Mutating a nanobody against the FAD assembly factor SdhE

The target, SdhE from Alphaproteobacteria: MTGNNPQVETEEPIENWRKRLTFRAWHRGTREMDLLMGSFAEKYIGGFDRTDLAFFEEILMNNDPDVYDWISGRKEPSAEISSKVLDLLLAHRFVEGGK

The starting nanobody: EVQLVESGGGLVQPGGSLRLSCAASGRTSSINSMAWFRQAPGQEREFVAGITWSDGSTLYADSVRGRFTNSRDNSKNTLYLQMNSLRAEDTAVYYCAASLFAIASERRYRVLMGYWGQGTLVTVSS

Co-folded model of the target and the binder:
Amino acid sequence: MTGNNPQVETEEPIENWRKRLTFRAWHRGTREMDLLMGSFAEKYIGGFDRTDLAFFEEILMNNDPDVYDWISGRKEPSAEISSKVLDLLLAHRFVEGGK
Amino acid sequence: EVQLVESGGGLVQPGGSLRLSCAASGRTSSINSMAWFRQAPGQEREFVAGITWSDGSTLYADSVRGRFTNSRDNSKNTLYLQMNSLRAEDTAVYYCAASLFAIASERRYRVLMGYWGQGTLVTVSS
């Protein structure tokens, strides 16, 4: 009954994971971080496999001042956080109203 | 939401000087950096000079260092580019750009400019 199917509750369907991370990307709490992270997710997340989503989630779990320093070029990310998804984020072009 | 209007372009002889202005209007309190870019015919747009509003720190492309000076007037939301010792290769359309981000490297100036002006033409010719 409670029924329970304990074997089924641990793995999230990939589309639900994409939606959850897209929501988190848009809700960083400052206008500039929302716009950058949200637009990045909108552009790329549909092509991410589970490995890519895990990298993206790890980036979203860092505090925004550290991520901001990487995005702005004030600091370089450590080897421990480096990934292909972070490289893509740091090259992401955000131009409001333009290309 | 943010509008940028450049002025001060024109024709000038080699060795001469010119001062560009960029007036920002609208929601300017959200801007944390501004920059000048330029584009010559048949060339990619290139970074010229950037300034971060919060601490006034500046960054220059190597091709203009020592000749160009970027400055600001926060009370008027105006960015200036003083261009001295002008050369023929400085001929280009100059664009003002602004970002919500405080920016610390030339590579990041190339990707984080969210607002752009229409450009002002500078021609350096005898």

The site spans SdhE's helical residues Arg31 to Leu36, Tyr68 to Ser72, Leu90 and Ala91, with loops at Gly73 to Arg74 and His92 to Glu96. The nanobody meets it mainly through CDR3. Each chain is numbered sequentially, without an antibody scheme. All structures and outcomes here are computed, and none has been measured.

Each round is compared with the reference, the best design so far.

What happens with L100F+F101T in CDR3? The modelled interaction gets weaker, and no reliable pose emerges. In the reference, the binder's Leu100 rests against SdhE's Glu32, while Phe101 lies among Glu32, Leu36, Tyr68 and Ile71. Threonine probably fills that largely hydrophobic patch poorly, though either mutation could be responsible.

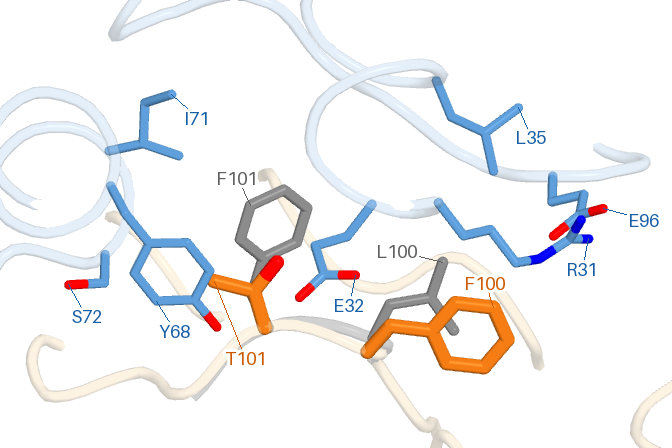
L100F+F101T overlaid on the earlier pose near Glu32, Tyr68 and Ile71, with old side chains gray, new ones orange and target residues blue. Throughout, dashed lines are the polar contacts of just the one model drawn; the text goes by what most predictions agree on, which may be fewer bonds.

How does F101Q+Y115W fare? It underperforms in silico, leaving the binding mode uncertain. Glutamine puts a polar amide in place of the Phe101 ring, and tryptophan lacks the hydroxyl with which the binder's Tyr115 can hydrogen-bond to SdhE's Glu96. Both are plausible costs.

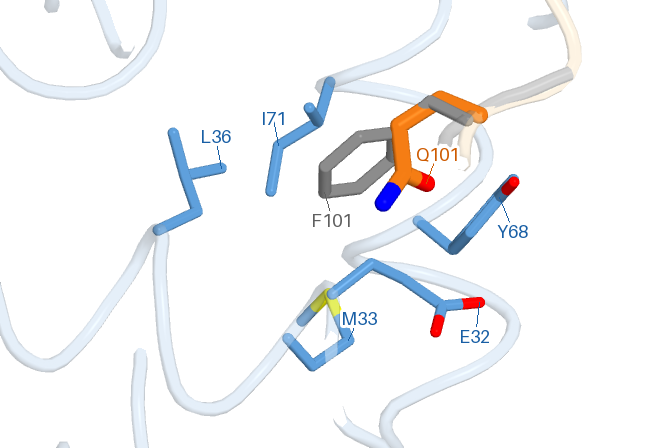
F101Q overlaid on the earlier pose beside the target's Leu36, Tyr68 and Ile71.

What about F101Y+R108Y? This pair is predicted to impair binding and cannot be placed with confidence. The binder's Arg108 had hydrogen-bonded to the backbone of SdhE's Trp70 and Ile71. Tyrosine may struggle to reproduce that, while at 101 it brings a hydroxyl into greasy surroundings.

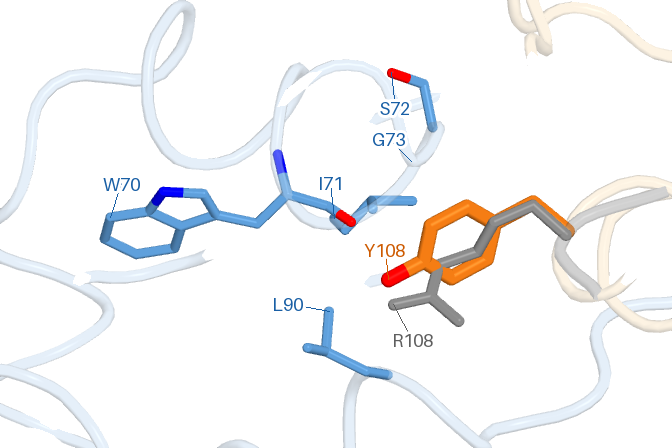
R108Y overlaid on the earlier pose near the target's Trp70, Ile71 and Leu90.

What does S30D+A102V do? Predicted affinity rises, and this becomes the reference. In CDR1, Ser30 had no lasting contact, whereas Asp30 forms a salt bridge with SdhE's Arg31. Val102 keeps alanine's backbone hydrogen bond to the target's Tyr68. Elsewhere, the binder's Arg108 gains contact with Gly73 and its Tyr115 loses the hydrogen bond to Glu96. The charge pair is an appealing explanation, but this round cannot separate the mutations.

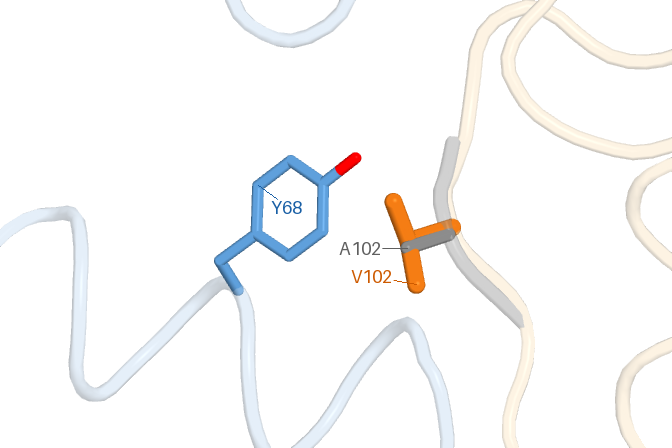
A102V beside the target's Tyr68.

And A104P+R108Y? The modelled interaction gets much weaker, with no dependable pose. The binder's Ala104 had a main-chain hydrogen bond with SdhE's Ser72, and proline both lacks an amide hydrogen and constrains the loop. Tyrosine again removes Arg108, whose backbone partners in this reference are Ile71 and Leu90.

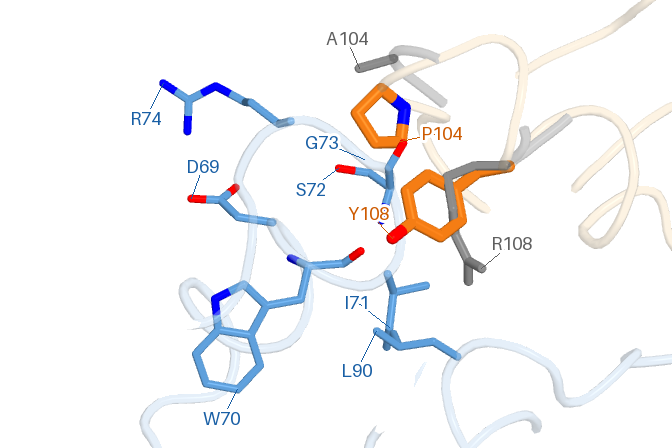
A104P+R108Y overlaid on the earlier pose near the target's Ile71, Ser72, Arg74 and Leu90.

Where does L100G+R107Y lead? Predicted affinity falls sharply, and the complex is no longer convincingly modelled. Glycine removes the side chain that touched SdhE's Glu32 and Phe94, and may loosen CDR3. Tyrosine gives up the charge behind Arg107's salt bridge to the target's Glu76.

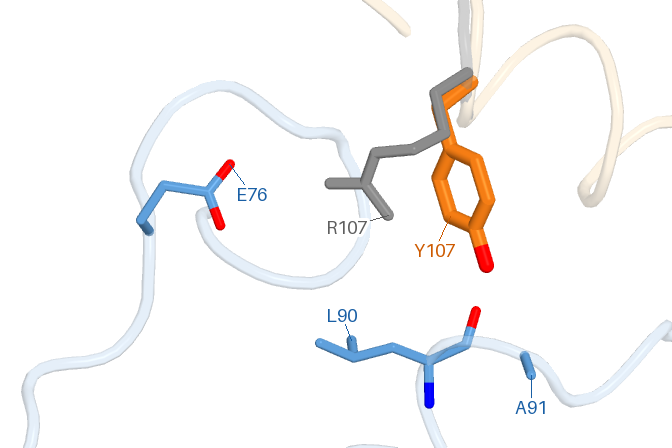
R107Y overlaid on the earlier pose near the target's Glu76, Leu90 and Ala91.

What does L100R do alone? It underperforms in silico and yields no trustworthy pose. Arginine might in principle pair with SdhE's Glu32, but the target's Arg31 is also close. Leucine's compact, nonpolar shape seems better suited to the space by Glu32 and Phe94.

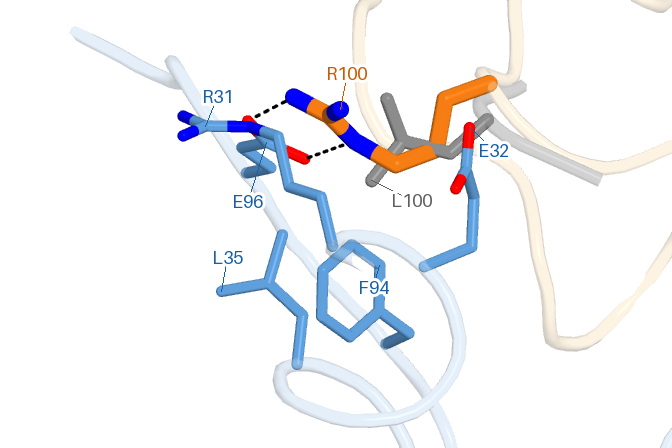
L100R near the target's Arg31, Glu32 and Phe94.

How does S105T+R110E compare? It outperforms the reference in silico, and both mutations are carried forward. Ser105 only grazed SdhE's Ser72 and Gly73, while Thr105, with its extra methyl, settles against Gly73. Glu110 keeps the backbone hydrogen bond to the target's Arg93, and reversing the charge near that arginine may help, although no salt bridge appears. The binder's Tyr115 regains its hydrogen bond to Glu96, and Arg108 loses side-on contact with Ile71.

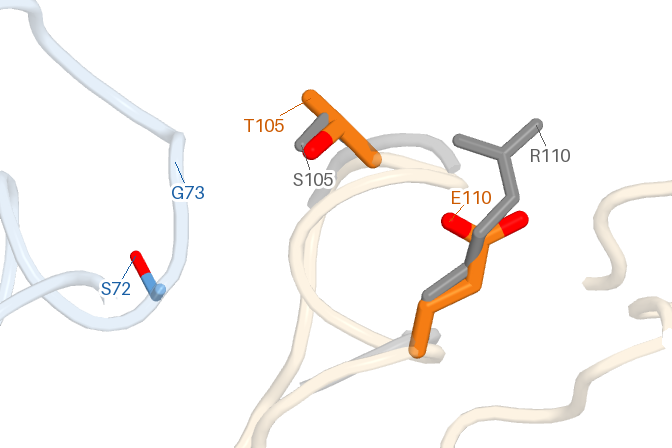
S105T+R110E with the target's Ser72 and Gly73.

What comes of L100T+V102I? Binding is predicted to suffer badly. Leu100 lay against SdhE's Glu32, but the shorter threonine merely brushes Glu32 and Tyr68. Ile102 preserves the backbone bond to Tyr68, and the binder's Arg108 returns to Ile71. Poorer packing at 100 is a likely cause, though isoleucine's bulk could contribute.

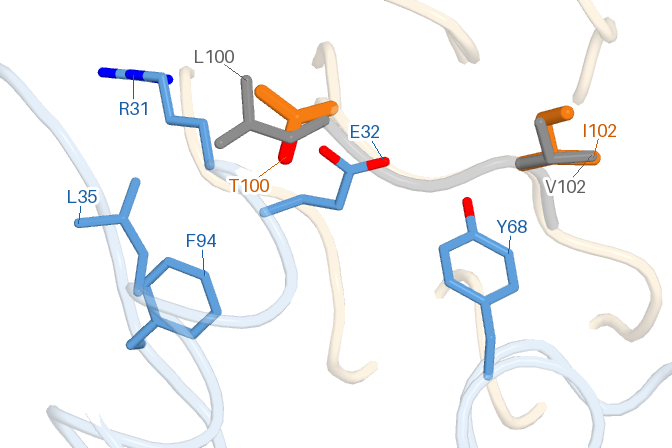
L100T+V102I near the target's Glu32 and Tyr68.

What is the effect of G114R? The modelled interaction gets much stronger, making this the new reference. Gly114 offered only a main-chain hydrogen bond with SdhE's Glu96. Arg114 retains it, adds one to the backbone of Phe94, and lies along Phe94, Val95 and Glu96. Its long side chain apparently uses surface that glycine left bare. The binder's Leu100 also reaches Arg31 and Leu35, and its Glu1 touches Glu96, though Tyr115 again loses its hydrogen bond.

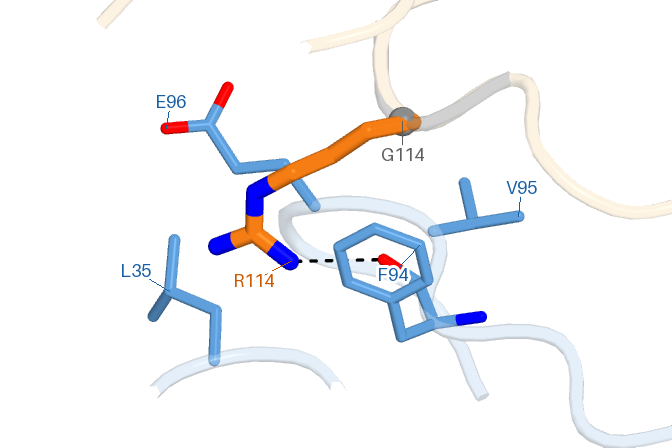
G114R alongside the target's Phe94, Val95 and Glu96.

Does R108K make a difference? Predicted affinity is essentially unchanged, so arginine stays. Lysine keeps the hydrogen bond to the backbone of SdhE's Leu90, drops the one to Ile71, and lies against Ile71, Ser72 and Gly73. The binder's Leu100 picks up Phe94. A long, positive hydrogen-bond donor seems sufficient at this helix end.

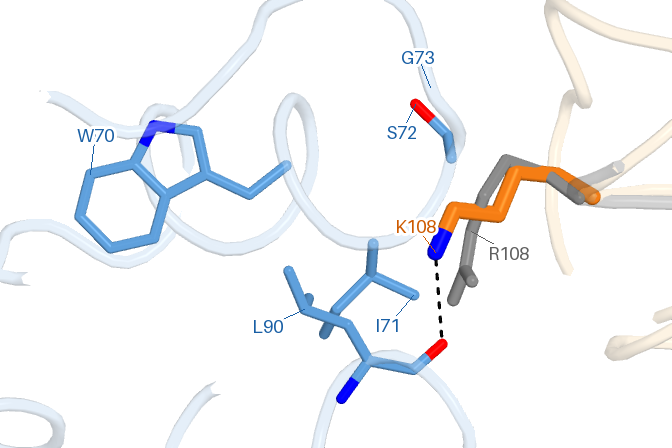
R108K near the target's Ile71, Ser72, Gly73 and Leu90.

What happens in CDR1 with R27D+D30Q? The modelled interaction gets weaker. Arg27 touched SdhE's Arg31 despite their like charges, whereas Asp27 finds no steady partner. Gln30 replaces the salt bridge to Arg31 with a neutral hydrogen bond. The binder's Leu100 and Arg114 slip off Leu35 and Val95 respectively, and a salt bridge from its Arg107 to Glu76 evidently does not compensate.

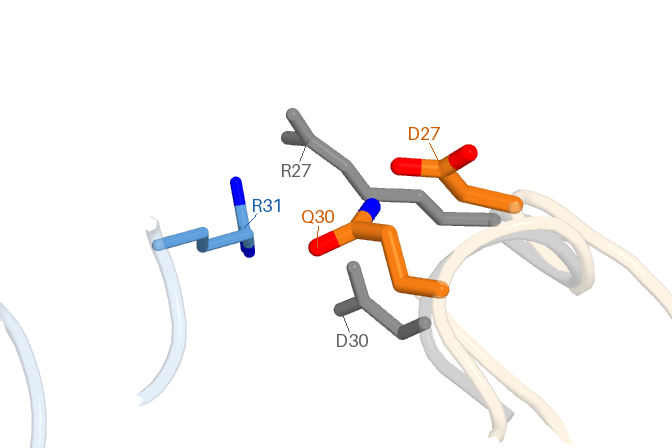
R27D+D30Q beside the target's Arg31.

How about L100M+I103L? Predicted affinity drops steeply, and no credible pose remains. Leu100 had fitted against SdhE's Arg31, Glu32 and Leu35, and the more flexible methionine may fit less snugly. Ile103 hardly reached the target's Ser72, so any effect there might come through loop shape.

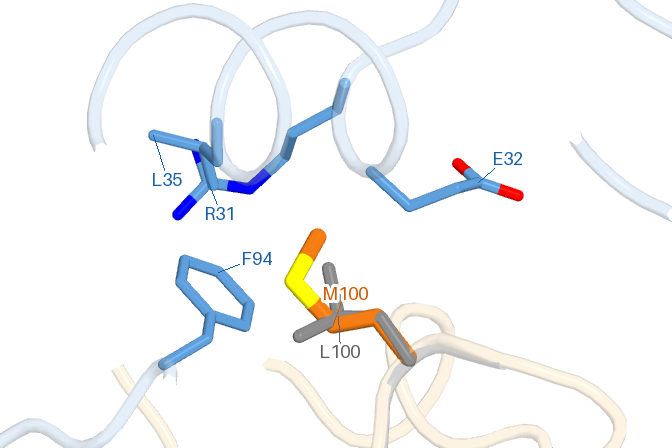
L100M near the target's Arg31, Glu32 and Leu35.

What does A104T+L112I bring? It underperforms heavily in silico, with the docking left unresolved. The binder's Ala104 sat against SdhE's Gly73 and Arg74, and its Leu112 against Ile71. Both replacements branch right next to the backbone, which could crowd these contacts or bend CDR3.

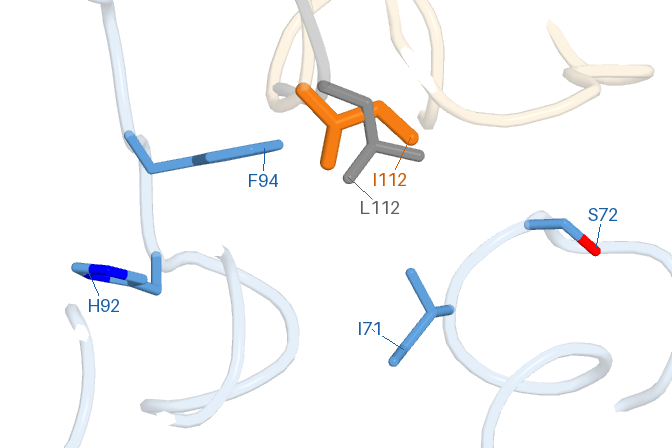
L112I overlaid on the earlier pose near the target's Ile71 and Phe94.

How does V111Q+Y115H perform? It is predicted to impair binding severely. Gln111 touches SdhE's Ala91 as valine did, and His115 adds a hydrogen bond to Glu96, so the local contacts do not explain the result. Farther away, the binder's Leu100 leaves Leu35, and its Arg108 loses packing with Gly73 and Leu90 while gaining a bond to Trp70's backbone, suggesting a shifted loop.

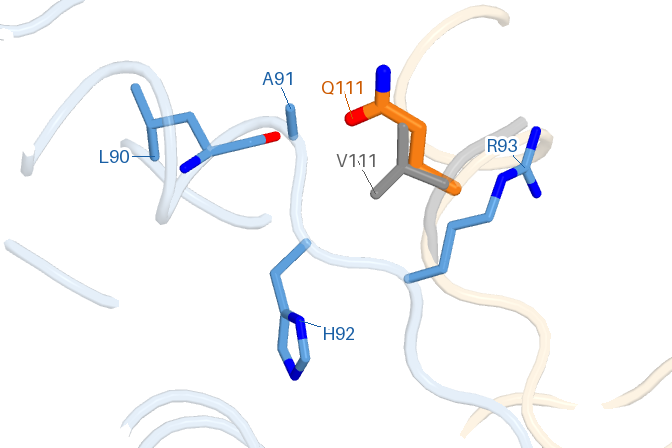
V111Q near the target's Ala91 and Arg93.

What does D30Q do alone? Predicted affinity falls. Glutamine still touches and hydrogen-bonds to SdhE's Arg31, but the salt bridge is gone. The binder's Leu100 also loses Leu35, and its Arg114 and Trp116 lose Val95. With the mutation isolated, the negative charge at 30 appears to matter.

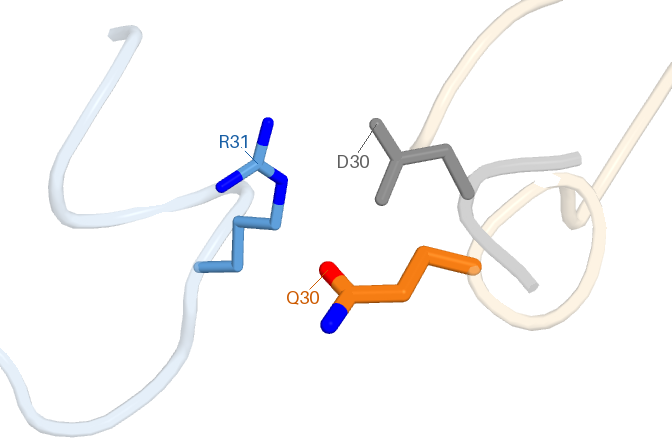
D30Q beside the target's Arg31.

Which design is best overall? The one carrying S30D+A102V+S105T+R110E+G114R far outperforms the start in silico and has a confidently modelled interface.

Its sequence: EVQLVESGGGLVQPGGSLRLSCAASGRTSDINSMAWFRQAPGQEREFVAGITWSDGSTLYADSVRGRFTNSRDNSKNTLYLQMNSLRAEDTAVYYCAASLFVIATERRYEVLMRYWGQGTLVTVSS

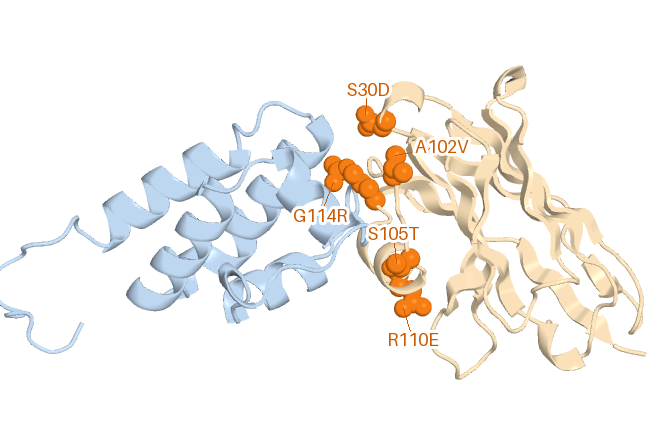
The whole final complex, with SdhE pale blue, the nanobody pale orange and the side chains that differ from the start as orange spheres.

So what does SdhE want from a binder? The predictions favor an acidic residue at 30 facing the target's Arg31, leucine at 100 against Arg31, Glu32 and Leu35, and phenylalanine at 101 among Met33, Leu36, Tyr68, Ile71 and Phe94. They also favor arginine or lysine at 108, bonding to the backbone around Leu90, and arginine at 114 along Phe94 to Glu96. Main-chain hydrogen bonds from binder positions 102, 104, 110 and 114 run through the interface, supported by small Ala104, Thr105 against Gly73 and nonpolar Leu112 against Ile71.

The predictions argue against neutralizing Asp30 or replacing Leu100. Variants that replace Phe101 or Ala104, put tyrosine at 108 or swap out Tyr115 also underperform in silico, although those mutations appear only in pairs, so their individual costs remain uncertain.